# Mutating an antibody against a ubiquitin-like domain

The target was a ubiquitin-like domain-containing protein from Clupeocephala: GGATSFCPINGHTIHLDNDLKTVSAYGLSSGTSVSLLILSRPVPFQVFIKNEKGQTETYDVTEDETVDSLQRKIFNKQRTPGDQQRLIYSGRQLESKKKLKDYDITSGSTIYMTLCLRGG

The starting binder was an antibody Fv: VH: QVQLVQSGAEVKKPGSSVKVSCKASGGTFSNAYYHWVRQAPGQGLEWMGEINALLGTTDYNQRFKGRVTITADESTSTAYMELSSLRSEDTAVYYCAREEWIGPTPIIAIWGQGTLVTVSS VL: DIVMTQTPLSLSVTPGQPASISCRSSQSLEDSDGYQDLHWYLQKPGQSPQLLIYEASNRASGVPDRFSGSGSGTDFTLKISRVEAEDVGVYYCMQDNPDSTTFGQGTKLEIK

The two are predicted to dock like this:
Amino acid sequence: GGATSFCPINGHTIHLDNDLKTVSAYGLSSGTSVSLLILSRPVPFQVFIKNEKGQTETYDVTEDETVDSLQRKIFNKQRTPGDQQRLIYSGRQLESKKKLKDYDITSGSTIYMTLCLRGG
Amino acid sequence: QVQLVQSGAEVKKPGSSVKVSCKASGGTFSNAYYHWVRQAPGQGLEWMGEINALLGTTDYNQRFKGRVTITADESTSTAYMELSSLRSEDTAVYYCAREEWIGPTPIIAIWGQGTLVTVSS
Amino acid sequence: DIVMTQTPLSLSVTPGQPASISCRSSQSLEDSDGYQDLHWYLQKPGQSPQLLIYEASNRASGVPDRFSGSGSGTDFTLKISRVEAEDVGVYYCMQDNPDSTTFGQGTKLEIK
């Protein structure tokens, strides 16, 4: 994921991913002119949250976003408290402190939500 | 309201281990993360690690290099922290703490009373 | 690792006067939604820490309105508009970025 950036070196274009590399990693030397494009943010994509009733809502997220950030978005739209949200993707319950990319969640992924009943 | 009650103070010899308990009451145990934070005499707070009480998954501060084990037992509503290969610099008050959801935000908000562990010859 | 630096490390304040504590992080604490992963705790003498401010500027339940937090990115401030005797203790900032959890060194507040 992420936007592609280019930085010419001695007339050549170098592909820069989401992370900036050190100048030495690209073979730069004294006297070389460089144009640098810095990626400001991960590219947003859409995921679907499907509840137990089969209703689906769409959320804009990024791959570096944490599960609890997504849970916050769900709360803001549906008012389901985060401690009651049980999110499941590919048979795994999502942990609030992990990132979406840790679960290979990508554009168009459907994440299932069940409600955790408050225990007695 | 959830309350956390920790086990009593301990005196340990260097090289031994200590296991501190943290019992939760007044809420659902397994829907929260539990954290362990220590404080050496006259010093600041140092985060040691956390556990997802439902899934049992953990994350540890690398400074402890595998000497810390955090566990949770839903049947007794109790979290534990075990610190092995104790040294004199491990003398500290050990706190457990629990995250609470404040609206949409999970935040460390509930703290136990602390457990003094003294490591001396 | 994110380094959290508090200044001052100690301050002595006349009752009724304001106090201000700075917390700086080595990296931005702004998450992808613009929220600040920066929180403030007070540890009164002989007590466990207690949450004062979450997400830079929100007071926790029961915290008096003389406490306020502000800041974003790498620079954050806790202010007490009128210090009272019960405010004595050590103030900690804490960050809980998803990759780590780190406390500042603490700022001891005393009554002069």
């Amino acid at each position: 994921g992420g936007a592609t950036s280019f930085c010419p070196i001695n007339g050549h274009t170098i592909h820069l991913d989401n992370d900036l590399k050190t100048v030495s990693a690209y073979g730069l030397s004294s006297g070389t002119s460089v144009s640098l494009l810095i990626l400001s943010r991960p590219v947003p994509f859409q995921v679907f949250i499907k509840n137990e009733k089969g209703q689906t809502e769409t959320y804009d997220v990024t791959e570096d976003e944490t599960v609890d950030s997504l849970q916050r978005k769900i709360f803001n739209k549906q008012r389901t408290p985060g401690d009651q949200q049980r999110l499941i993707y590919s048979g795994r319950q999502l942990e609030s402190k992990k990132k979406l990319k840790d679960y290979d969640i990508t554009s168009g992924s459907t994440i299932y939500m069940t409600l955790c009943l408050r225990g007695g | 309201q959830v309350q956390l009650v920790q086990s009593g103070a301990e005196v340990k010899k260097p090289g031994s281990s200590v296991k501190v308990s943290c019992k939760a009451s007044g809420g659902t145990f397994s829907n929260a993360y539990y954290h362990w934070v220590r404080q050496a005499p006259g010093q600041g707070l140092e985060w040691m690690g956390e556990i997802n009480a439902l899934l049992g998954t953990t994350d540890y501060n690398q400074r402890f290099k595998g000497r810390v084990t955090i566990t949770a037992d839903e049947s007794t509503s109790t979290a534990y922290m075990e610190l092995s290969s104790l040294r004199s610099e491990d003398t500290a008050v050990y706190y457990c703490a629990r995250e609470e959801w404040i609206g949409p935000t999970p935040i460390i908000a509930i703290w136990g009373q602390g457990t003094l562990v003294t490591v001396s010859s | 690792d994110i380094v959290m630096t508090q200044t001052p490390l100690s301050l002595s304040v006349t009752p009724g006067q304001p106090a201000s504590i700075s917390c700086r992080s080595s990296q931005s604490l702004e998450d992808s939604d613009g929220y600040q992963d920066l929180h403030w705790y007070l540890q009164k003498p002989g007590q466990s820490p207690q949450l004062l401010i979450y997400e830079a500027s929100n007071r926790a339940s029961g915290v008096p309105d003389r406490f306020s937090g502000s800041g974003s990115g790498t620079d954050f401030t806790l202010k007490i508009s009128r210090v009272e005797a019960e405010d004595v203790g050590v103030y900690y900032c804490m960050q809980d970025n998803p990759d780590s959890t780190t406390f500042g060194q603490g700022t001891k507040l005393e009554i002069k």

Numbering runs sequentially along each chain, without an antibody scheme. Binder residues are marked heavy or light.

The site included a helical region of the target, carrying D68, Q71, R72, K73, F75, G82 and D83, and a loop running from Q93 to K98. Heavy CDR-H3 and the light chain lay mainly against the helical region, while heavy CDR-H1 and CDR-H2 faced the loop.

All structures and effects on binding described here came from a prediction model, not from experiments. Each step mutated the parent sequence, meaning the best design up to that point.

1. Heavy P106R replaced a CDR-H3 proline that rested against target D68. The result was a predicted gain, and the mutation was kept. The arginine formed a salt bridge with target D68 and also reached S96 and K97. The charge pairing and longer reach probably outweighed any repulsion from that lysine.

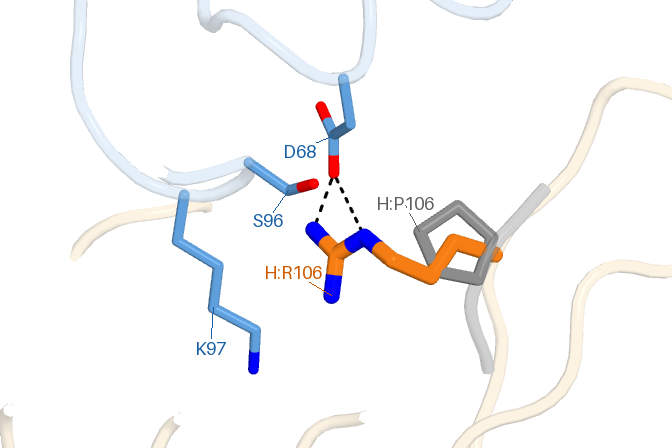
Heavy P106R beside target D68, S96 and K97, with the old side chain in gray, the new one in orange and target residues in blue. The close-ups each come from a single predicted structure, whose polar contacts are dashed; the description keeps to bonds found in a majority of the models.

2. Heavy E99D + heavy R106T + light P98E altered both CDR3 loops. Heavy E99 had paired with target K97, heavy R106 with target D68, and light P98 had touched target T66. A large predicted loss followed, so the parent sequence stood. The model could not place this antibody reliably, leaving no contacts to explain the loss or assign it to one mutation.

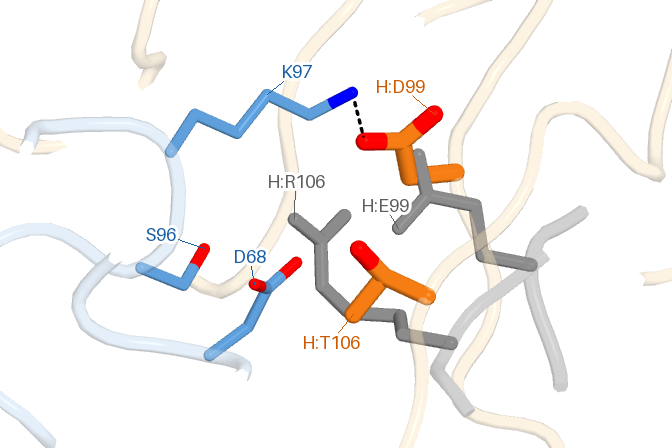
Heavy R106T + heavy E99D, with target D68, S96 and K97.

3. Heavy L55Y + heavy P104G + heavy R106G changed a CDR-H2 leucine lying on target E95, a CDR-H3 proline against target R72 and F75, and the arginine paired with target D68. By the model, this variant was less likely to bind, and it was dropped. The tyrosine hydrogen-bonded to target Q93, and the backbone of heavy G103 to target R72, but the new glycines made little or no contact. Lost side chains and a floppier loop may have outweighed the added bonds.

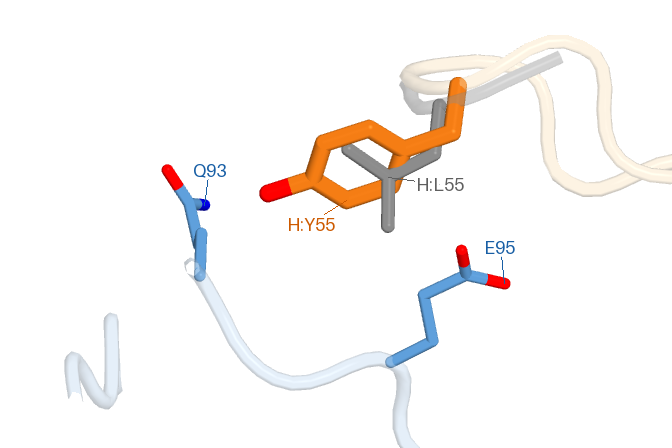
Heavy L55Y near target Q93 and E95.

4. Heavy W101F shrank a CDR-H3 ring that spanned target D68, Q71, G82 and D83. The mutation was expected to hurt and was discarded. Phenylalanine reached only target G82 and D83, although heavy R106 gained a hydrogen bond to target S96. The smaller ring seemingly covered too little of this patch.

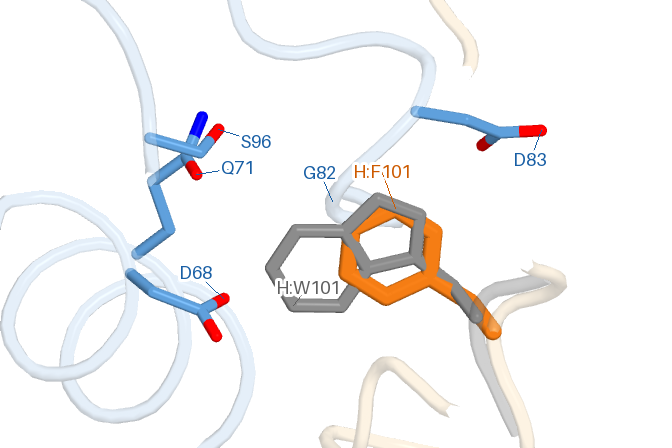
Heavy W101F among target D68, Q71, G82, D83 and S96.

5. Heavy L54G removed a CDR-H2 side chain that only grazed target Q93. Predicted binding hardly moved, and the parent sequence stayed. Glycine made no lasting contact, suggesting that the leucine had contributed little.

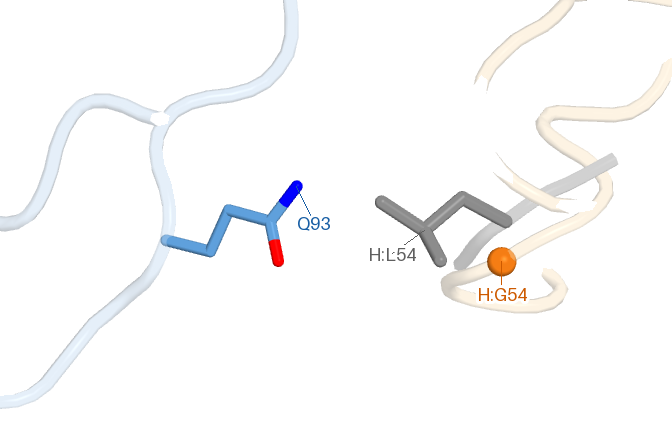
Heavy L54G next to target Q93.

6. Heavy L55F put an aromatic ring in place of the leucine on target E95. The model judged the antibody more likely to bind, and this became the parent sequence. Phenylalanine lay across target Q93 and E95, and heavy Y33 also settled against E95. A flat ring plausibly suited the carbon stems of those polar side chains.

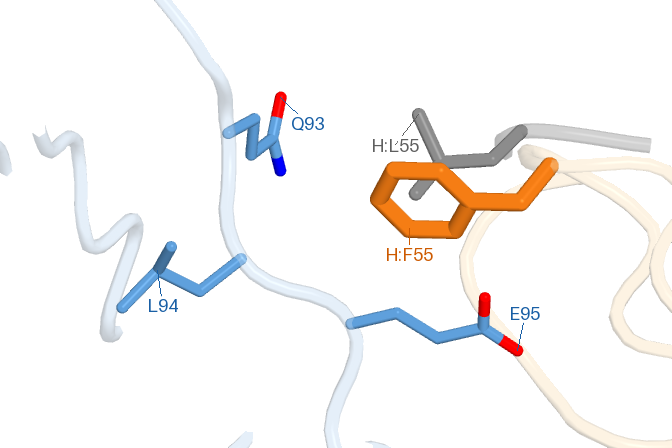
Heavy L55F with target Q93, L94 and E95.

7. Heavy F55Y added a hydroxyl to the ring covering target Q93 and E95. This brought a predicted loss, so phenylalanine remained. Tyrosine hydrogen-bonded to target Q93, and heavy T28 to the backbone of target G119. However, target E95 lost its hydrogen bond and packing with heavy Y33, plus its packing with heavy T57. Accommodating the hydroxyl may have disturbed these neighbors.

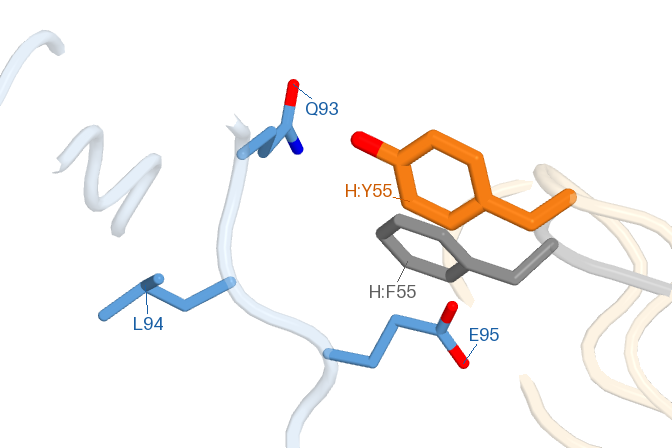
Heavy F55Y with target Q93, L94 and E95.

8. Light P98S exchanged the CDR-L3 proline touching target T66. The prediction was essentially unchanged, and proline was retained. Serine had no stable contact with the target, so the T66 contact appeared dispensable.

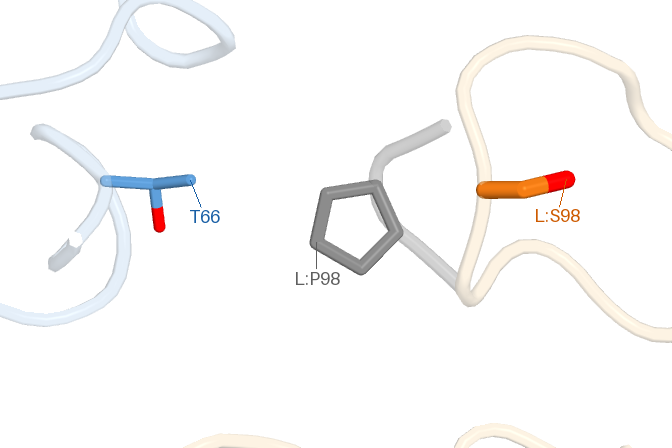
Light P98S near target T66.

9. Heavy L54Y enlarged the residue that brushed target Q93. It was expected neither to help nor to hurt, and was not kept. Tyrosine lay against Q93 and hydrogen-bonded to it, while heavy F55 reached target L94. With glycine also neutral, heavy position 54 seemed to matter little, perhaps because a bond there merely replaced one to water.

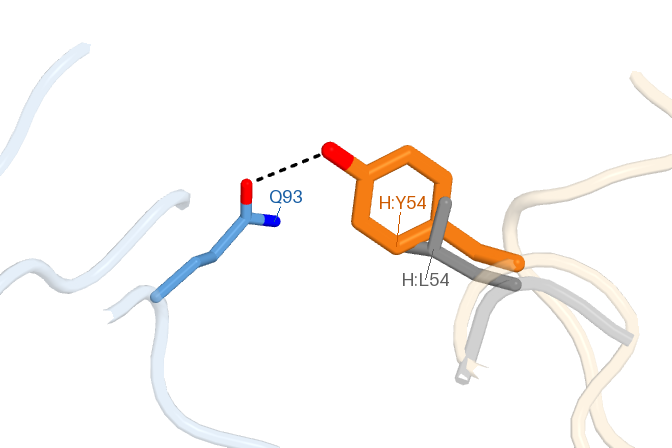
Heavy L54Y beside target Q93.

10. Heavy H35D placed an acid in CDR-H1, where histidine had made glancing contact with target K97. Modelled binding stayed level, leaving the parent sequence in place. The aspartate found no steady partner, possibly being too short to reach the lysine. Elsewhere, light-chain bonds to target R72 and N76 appeared, while heavy Y33 lost its packing on target E95 and heavy T105 its hydrogen bond to R72.

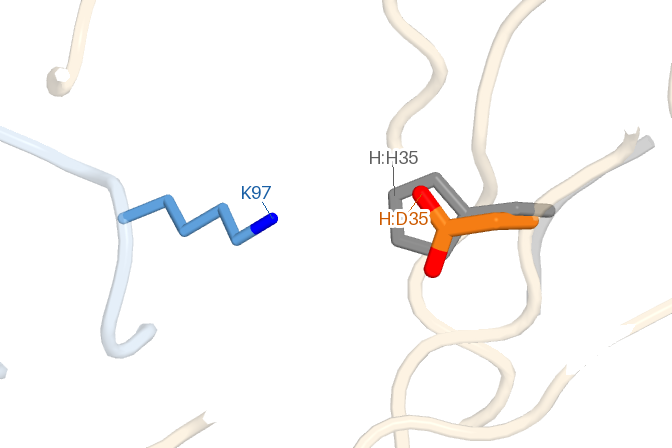
Heavy H35D with target K97.

11. Heavy E99N + heavy I107V + heavy I108V neutralized the CDR-H3 glutamate paired with target K97 and trimmed two isoleucines that had no regular target contact. Together they gave a predicted gain, and all were carried forward. None of the new residues steadily touched the target, but light D96 now formed a salt bridge with target K97, and heavy F55 reached target L94. The benefit may have come from a resettling of the loops, though no single mutation could be credited.

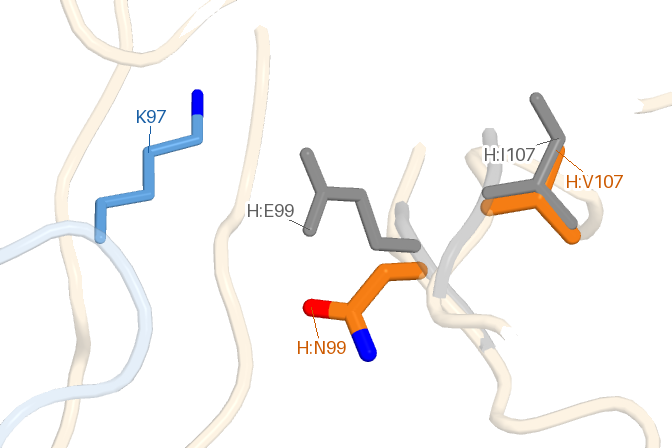
Heavy E99N + heavy I107V, with target K97.

12. Heavy F55I + heavy T57E + light D96R replaced the ring over target Q93, L94 and E95, a CDR-H2 threonine hydrogen-bonded to E95, and the CDR-L3 partner of target K97. The variant was far less likely to bind, by the model, and was set aside. Isoleucine touched only target E95, the new glutamate sat near that same acid, and the arginine merely skimmed target D68. Heavy N52 bonded to target E95 and heavy D59 to target K97, but repulsion, reduced packing and the broken salt bridge probably dominated.

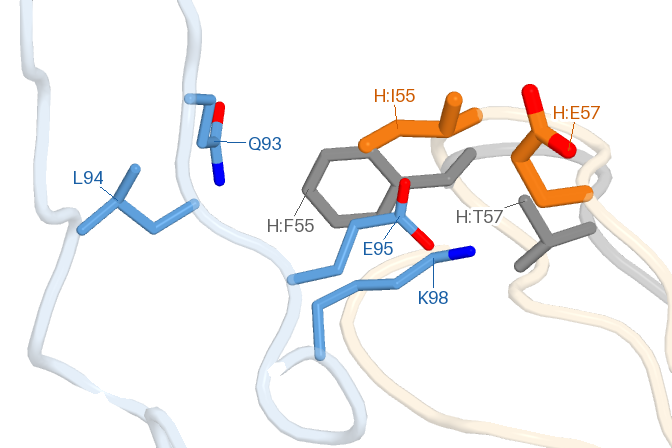
Heavy F55I + heavy T57E, with target Q93, L94, E95 and K98.

13. Heavy F55L restored the original leucine where the ring covered target Q93, L94 and E95. The reversal was expected to hurt, and the parent sequence held. Leucine missed target L94, and heavy Y33 and N52 no longer pressed against target E95. As in step 6, phenylalanine appeared to fit this loop more snugly.

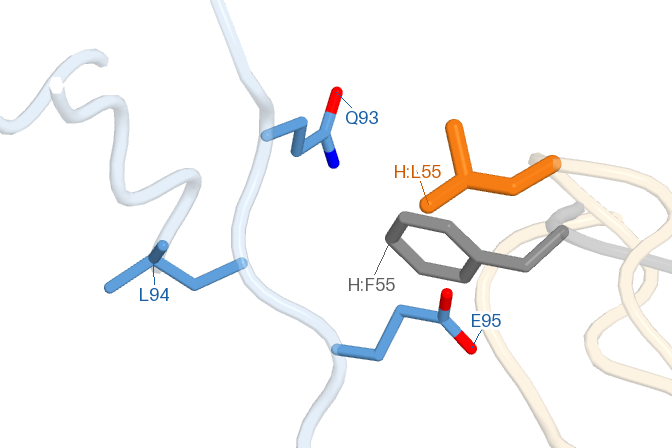
Heavy F55L alongside target Q93, L94 and E95.

14. Heavy W101Y + light D37N + light P98S changed the tryptophan spanning target D68, Q71, G82 and D83, a CDR-L1 aspartate without stable target contact, and the proline on target T66. There was no clear predicted gain or loss, and the set was not adopted. Tyrosine kept target G82 and D83 and hydrogen-bonded to S96, while the serine touched target K97. Light D33 switched from target K73 to R72, which light E55 released. The hydroxyl may have offset the smaller ring, but its effect was not isolated.

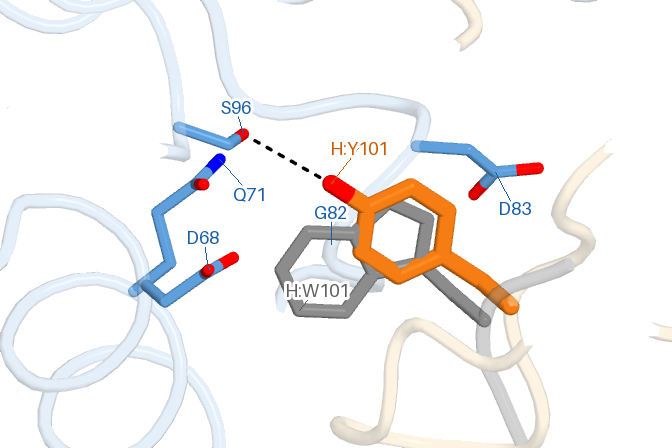
Heavy W101Y among target D68, Q71, G82, D83 and S96.

The best design came from step 11 and carried heavy L55F + E99N + P106R + I107V + I108V. Its interface was modelled with confidence, and it represented a large predicted gain over the start.

Final sequence: VH: QVQLVQSGAEVKKPGSSVKVSCKASGGTFSNAYYHWVRQAPGQGLEWMGEINALFGTTDYNQRFKGRVTITADESTSTAYMELSSLRSEDTAVYYCARNEWIGPTRVVAIWGQGTLVTVSS VL: DIVMTQTPLSLSVTPGQPASISCRSSQSLEDSDGYQDLHWYLQKPGQSPQLLIYEASNRASGVPDRFSGSGSGTDFTLKISRVEAEDVGVYYCMQDNPDSTTFGQGTKLEIK

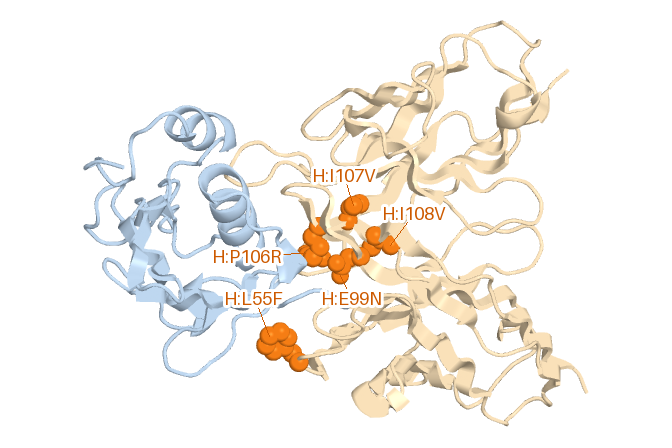
The whole final complex, with the target in pale blue, the binder in pale orange and side chains that differ from the start as orange spheres.

Against the target's helical region, the predictions favor arginine at heavy 106 to pair with target D68, and a broad tryptophan at heavy 101. Phenylalanine there was a predicted loss, while tyrosine was tolerated in combination. Against the loop, they favor phenylalanine at heavy 55 over leucine or tyrosine. In the preferred model, heavy Y33 and T57 hydrogen-bonded to target E95, and the acids heavy E50 and light D96 paired with target K97, so an acid at heavy 99 was not required.

The substitutions tried alone at heavy 35, heavy 54 and light 98 made little predicted difference. On the evidence of combined mutations only, the predictions argue against stripping CDR-H3 contact residues down to glycine, placing an acid beside target E95, or reversing the charge of a partner of target K97.